Biochemist: The target is a PadR N-terminal domain-containing transcription regulator from Eubacteriales.

Target sequence: MARGRSSFKMGTVEMLVLYLLEKKDLYGYQLTNLIREISEGDVDMQESTLYPTVYKLREKGYLSEREVIVGKRRLRVYYHLEDSGRERLADLLEDYRQITRGIRRILECDTLPEEQEK

Starting minibinder: SAFEFARVRMAFNGLADQHFDKLEREGIGEDDPITQRALDFRDAFRAAQSLDEMRAVFAELKREAAQ

Structure prediction before any mutation:
Amino acid sequence: MARGRSSFKMGTVEMLVLYLLEKKDLYGYQLTNLIREISEGDVDMQESTLYPTVYKLREKGYLSEREVIVGKRRLRVYYHLEDSGRERLADLLEDYRQITRGIRRILECDTLPEEQEK
Amino acid sequence: SAFEFARVRMAFNGLADQHFDKLEREGIGEDDPITQRALDFRDAFRAAQSLDEMRAVFAELKREAAQ
């Protein structure tokens, strides 16, 4: 991609994955599709970003894998959010809300407060 | 290494799910020869017990796809 990704967007990949898994168990392609569809294309998570992220989250115990037989011989790998992952998600959501609230205040500031340095 | 082997298996499992979902969306069912051949490769990947065995399966997959 000739366009670079902003560090703000990259910092949210873990949060978005955990958030969707809190709703239900999902498999990898489902995760990328949902992120693209819900964001109306504004967030486009590639597999090259997804699977390293999922691998790290599993190694930390935040999520686990479950194999399911689909049809006659197809196997599908679902991800499941563990309790420690729910706690991690809660922390990420609070941090995100605080940061975005602060950023919005800055961007909506029309008149800078006066500050006197002594 | 065992760590690298586990990582490659996880990535492959995800890509296989993606591929089979694509076939289903295109109306290519499980009994279709295309799907059955892809499942044969998935089974070969799952049977692999080393990175070398996985590489051999992947090389055959690439060769077949280039035809």

Structural biologist: All structures and binding changes here are computed predictions, with no measurement to confirm them.

Biochemist: What does Asp40 to Trp do in the binder's second helix?

Structural biologist: The mutant is predicted to bind more weakly. Asp40 forms a salt bridge with target Arg73, which a bulky, neutral indole cannot replace. That may be the cost, though the mutant cannot be placed reliably on the target.

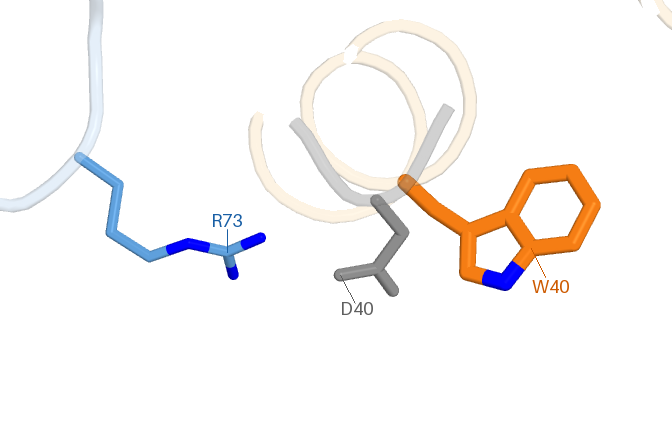
Asp40 to Trp beside target Arg73, with the old side chain gray, the new one orange and target residues blue. Only one of the repeated predictions is pictured each time, with dashes for its possible hydrogen bonds; a bond that most other predictions lack is treated as absent in the text.

Biochemist: And Phe3 to Tyr with Arg7 to Leu, in the first helix?

Structural biologist: This pair is predicted to bind more tightly and becomes the incumbent, the design to beat. Either ring at position 3 rests on target Tyr55, while position 7 shifts from Tyr55 to target Tyr51 and Pro52. Binder Asp21 stops packing against target Tyr27 and Tyr29. Leucine plausibly suits its nonpolar neighbors, but neither substitution is tested alone.

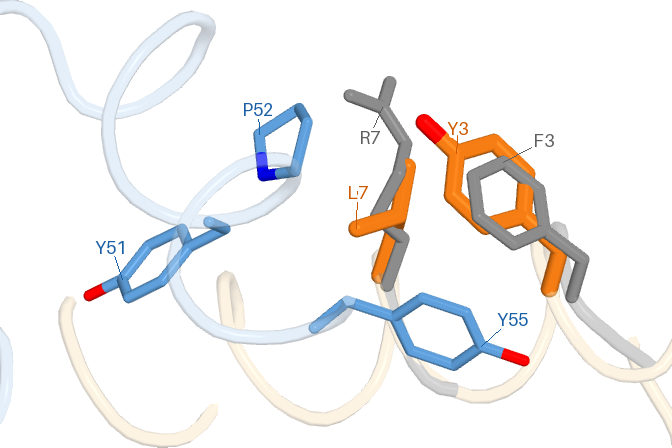
Arg7 to Leu and Phe3 to Tyr near target Tyr51, Pro52 and Tyr55, with the old binder overlaid on the new pose.

Biochemist: What about Arg46 to Asn, in the second helix?

Structural biologist: Predicted binding is about the same, so Arg46 stays. Asparagine gives up a salt bridge to target Glu67 and packing against Leu75, suggesting that these add little.

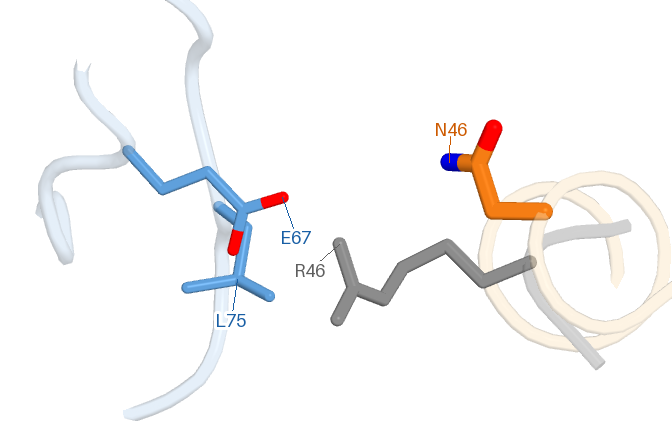
Arg46 to Asn near target Glu67 and Leu75.

Biochemist: Asp17 to Asn in the first helix, with Phe58 to Tyr in the third?

Structural biologist: That mutant is predicted to bind far more weakly, and its position on the target is uncertain. Asp17 touches target Tyr27 and pairs with Arg74 and Arg76, so losing its charge is a likely cause. Binder Phe58 has no lasting target contact, but its replacement could affect the fold.

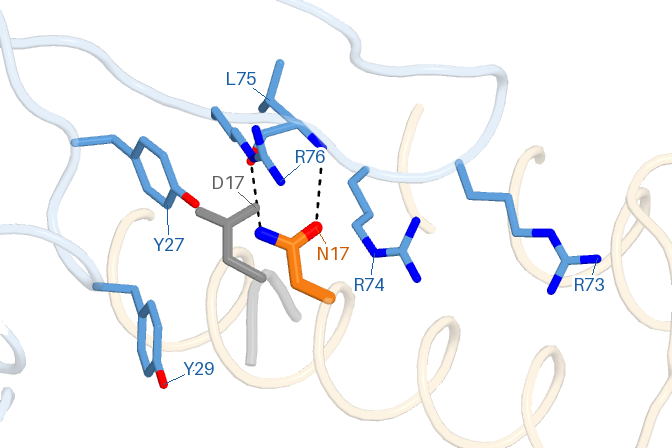
Asp17 to Asn near target Tyr27, Arg74 and Arg76.

Biochemist: How do Asn13 to Tyr and Phe20 to Trp fare in the first helix?

Structural biologist: Together they are predicted to bind more weakly. Asn13 only grazes target Val77, whereas tyrosine lies against Leu75 and Val77, and either ring at position 20 meets target Arg74. Among other shifts, binder Arg9 gains a salt bridge to target Glu67, and binder Asp21 loses one to Arg74. These mixed changes leave the cause unclear.

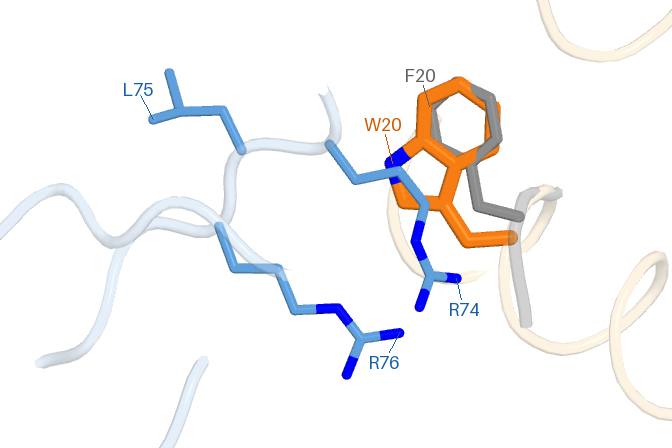
Phe20 to Trp beside target Arg74, Leu75 and Arg76.

Biochemist: Suppose Phe20 to Trp comes with Gly14 to Ile and Asp21 to Leu, on the same helix?

Structural biologist: The trio is predicted to bind much more weakly. Isoleucine packs against target Gly28, Tyr29 and Tyr51, where glycine makes little contact. Leu21 touches target Tyr27 and Tyr29 but loses aspartate's hydrogen bond to Tyr27 and salt bridges to Arg74 and Arg76. Trp20 still meets Arg74; it appears in both losing mutants, but never alone.

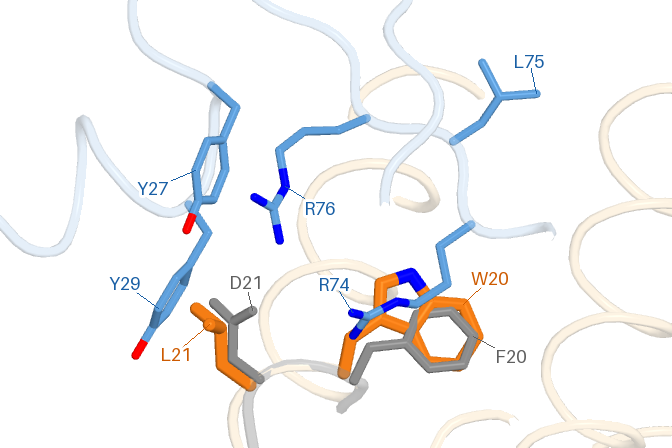
Asp21 to Leu and Phe20 to Trp near target Tyr27, Tyr29, Arg74 and Arg76.

Biochemist: What about Leu7 to Tyr by itself?

Structural biologist: It is predicted to bind more weakly. Tyrosine keeps leucine's partners, target Tyr51 and Pro52, and binder Met10 adds contact with target Arg58. The contacts don't explain the decline; perhaps the smaller leucine fits better.

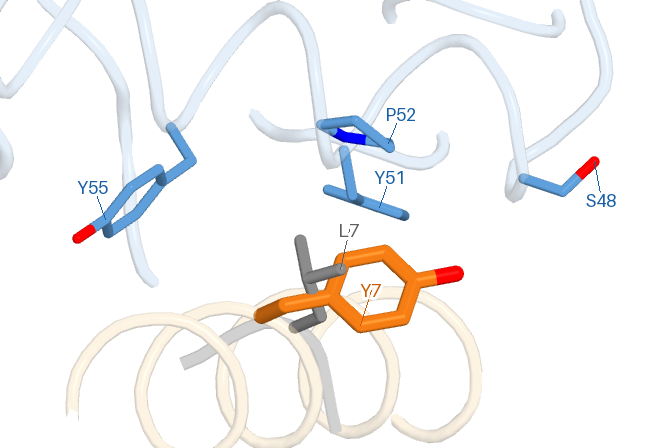
Leu7 to Tyr beside target Tyr51 and Pro52.

Biochemist: And Asp17 to Tyr with Asp21 to Gln?

Structural biologist: This mutant is predicted to bind more weakly. Both aspartates lose their salt bridges to target Arg74 and Arg76. Tyr17 touches target Tyr27 and hydrogen-bonds to Arg76, while Gln21 finds no steady partner. New polar contacts elsewhere, including binder Glu30 with Arg74, apparently fail to compensate.

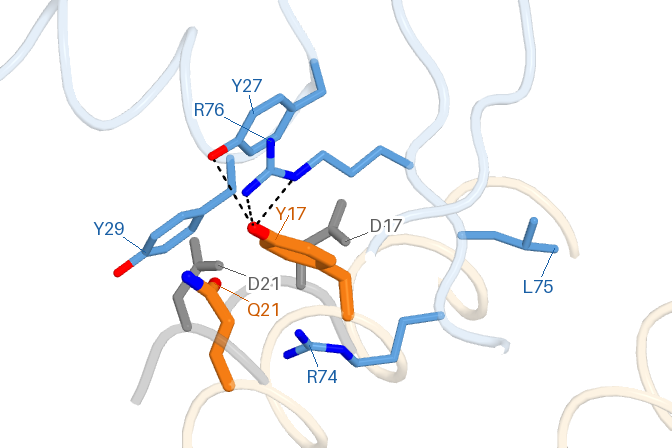
Asp17 to Tyr and Asp21 to Gln near target Tyr27, Arg74 and Arg76.

Biochemist: What happens with Leu7 to Tyr, Met10 to Glu and Arg46 to Gln?

Structural biologist: The combination is predicted to bind far more weakly, with no dependable model of the complex. Met10, in the first helix, lies against target Tyr51, Val54 and Tyr55. Charge there might be costly, but Tyr7 is already unfavorable alone and Arg46's salt bridge also goes, so the blame cannot be assigned.

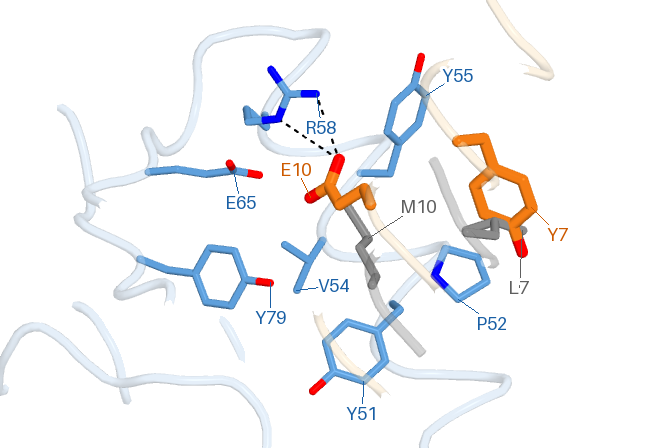
Met10 to Glu and Leu7 to Tyr near target Tyr51, Pro52, Val54 and Tyr55.

Biochemist: Arg42 to Gln, in the second helix?

Structural biologist: It is predicted to bind far more tightly and becomes the incumbent. Arginine only brushes target Leu75, whereas glutamine nestles against it and hydrogen-bonds to its backbone. A neutral amide suits a strand's exposed backbone, and removing positive charge near this arginine-rich stretch may also help.

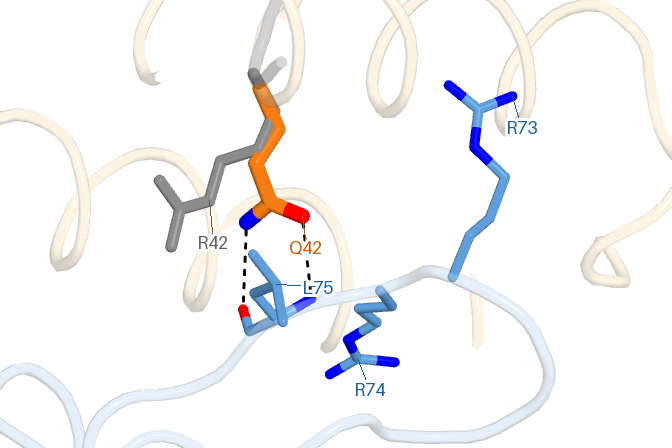
Arg42 to Gln beside target Arg73, Arg74 and Leu75.

Biochemist: How about Tyr3 to Leu, Phe20 to Arg and, in the binder's loop, Asp31 to Trp?

Structural biologist: That design is predicted to bind much more weakly. Leu3 still meets target Tyr55, and Trp31 leans on target Lys72, which aspartate hardly reaches. Arg20 hydrogen-bonds to the backbone of target Leu75, but puts a positive charge against Arg74 in place of a ring. Repulsion is a plausible contributor.

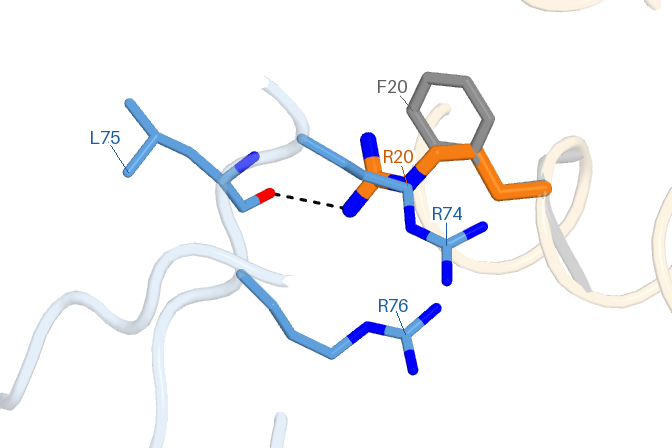
Phe20 to Arg beside target Arg74, Leu75 and Arg76.

Biochemist: What does Ala11 to Phe do in the first helix?

Structural biologist: The mutant is predicted to bind more weakly. Alanine touches target Tyr51, and the ring reaches Glu47 and Ser48 as well. The broader contact offers no clear reason for the loss.

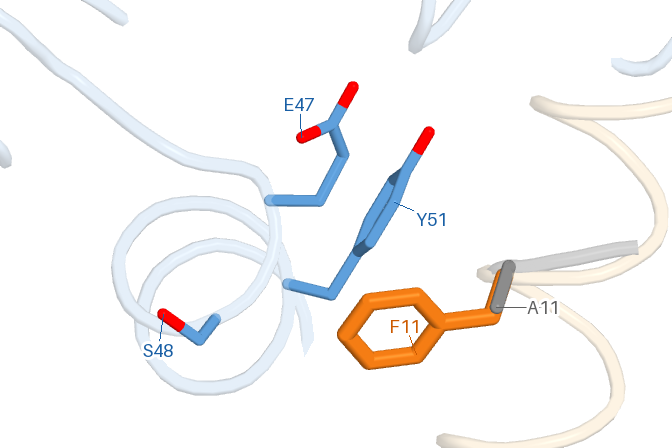
Ala11 to Phe near target Glu47, Ser48 and Tyr51.

Biochemist: And Ala2 to Trp, at the start of that helix?

Structural biologist: Predicted binding is essentially unchanged, so alanine stays. Both side chains merely skim target Tyr55, and the extra bulk seems to go unused.

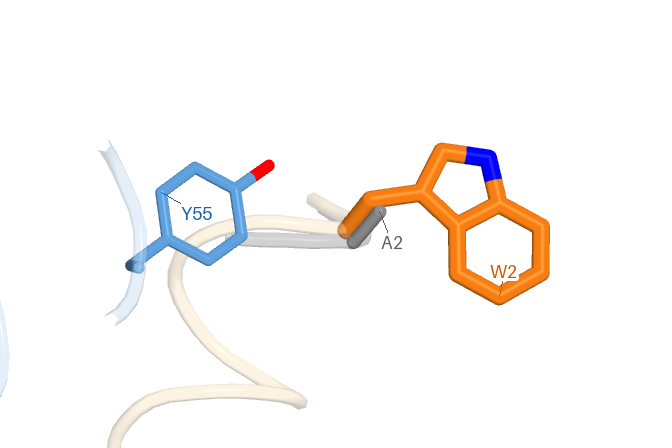
Ala2 to Trp near target Tyr55.

Biochemist: What if Ala11 to Phe comes with Asp21 to Glu and Phe41 to Ile?

Structural biologist: This mutant is predicted to bind more tightly, and all three substitutions enter the incumbent. Phe11 again meets target Glu47, Ser48 and Tyr51. The longer Glu21 keeps the hydrogen bond to target Tyr27 and contact with Tyr29, and adds packing against Tyr27, but loses the bridges to Arg74 and Arg76. Position 41, in the second helix, has no steady target contact either way. Since Phe11 alone is unfavorable, one or both companions presumably offset or accommodate it.

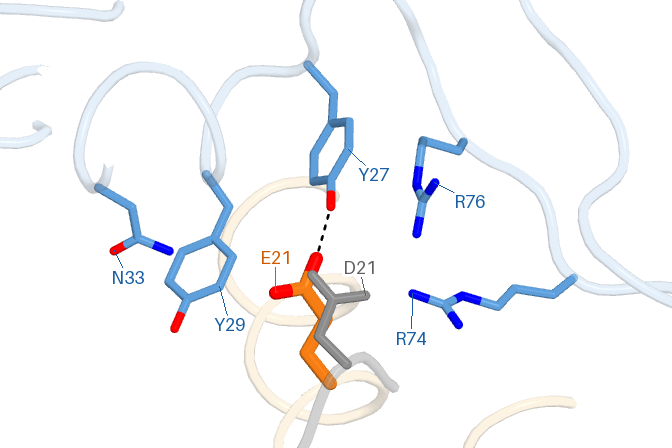
Asp21 to Glu near target Tyr27, Tyr29, Arg74 and Arg76.

Biochemist: Then Glu21 to Ala?

Structural biologist: It is predicted to bind about as tightly, and Glu21 is kept. Alanine retains contact with target Tyr29 but loses Tyr27, so neither the hydrogen bond nor the charge seems essential here.

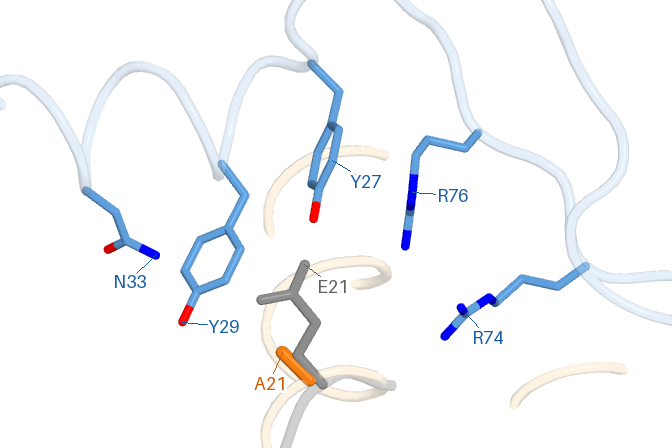
Glu21 to Ala near target Tyr27 and Tyr29.

Biochemist: And Met10 to Asp, with Asp43 to Glu in the second helix?

Structural biologist: Predicted binding hardly changes, leaving the incumbent in place. Either acid at position 43 pairs with target Arg73. Asp10 keeps target Tyr51, loses Val54 and Tyr55, and bridges to Arg58 while sitting near the like-charged Glu65. Binder Arg9 also pairs with Glu65, so new salt bridges may balance lost packing. Charge at position 10 can apparently be tolerated.

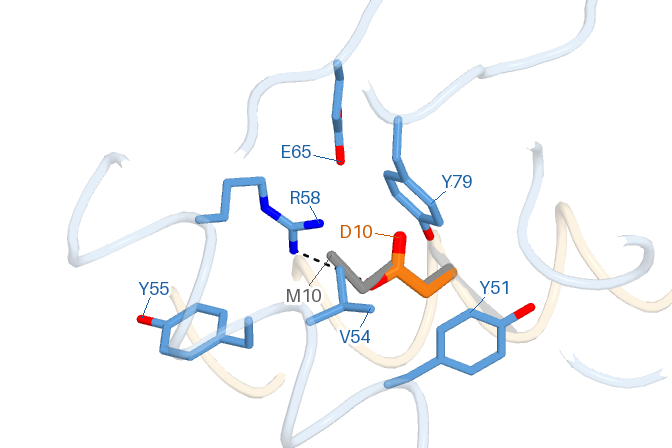
Met10 to Asp near target Tyr51, Arg58 and Glu65.

Biochemist: What about Tyr3 to Ser, Ala6 to Met and Met10 to Trp, all in the first helix?

Structural biologist: The result is predicted to bind far more weakly. Ser3 loses most contact with target Tyr55, while Met6 touches it and adds Arg58. Trp10 leaves Tyr55, reaches target Gly28, Leu50 and Tyr79, and hydrogen-bonds to Glu47's backbone. Meanwhile binder Leu7 loses target Pro52 and binder Phe11 loses target Tyr51, suggesting that the added bulk displaces neighboring contacts.

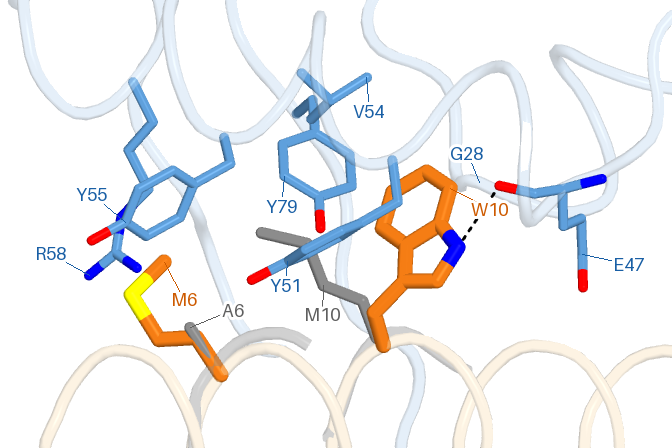
Met10 to Trp and Ala6 to Met near target Tyr51, Val54, Tyr55, Arg58 and Tyr79.

Biochemist: Which design comes out best?

Structural biologist: The one carrying Tyr3, Leu7, Phe11, Glu21, Ile41 and Gln42, which is predicted to bind far more tightly than the start, with a confidently modelled interface.

Its sequence: SAYEFALVRMFFNGLADQHFEKLEREGIGEDDPITQRALDIQDAFRAAQSLDEMRAVFAELKREAAQ

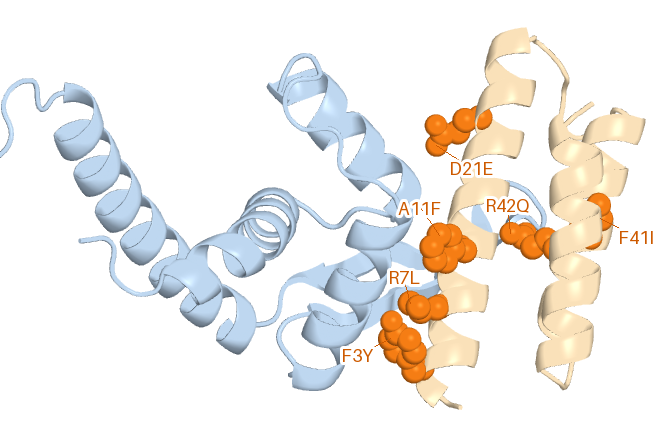
The final complex, with the target pale blue, the binder pale orange and side chains differing from the start as orange spheres.

Biochemist: So what does this target want from a binder?

Structural biologist: The predictions favor acids facing the target's basic stretch: binder Asp17 at Arg76, Glu24 at Arg74, Asp31 at Lys72, and Asp40 and Asp43 at Arg73. The clearest single gain is a neutral amide, Gln42, at the backbone of target Leu75. Binder Phe20 rests on Arg74, while Tyr3, Leu7 and Met10 supply a ring and medium-sized nonpolar chains for the target helix around Tyr51 and Tyr55. Binder positions 2, 21 and 46 appear more forgiving.

The predictions argue against tryptophan at binder position 40 and tyrosine at 7. Less certainly, because the substitutions come in combinations, they disfavor removing the charge at 17, arginine or tryptophan at 20, and extra bulk at 6, 10 and 14.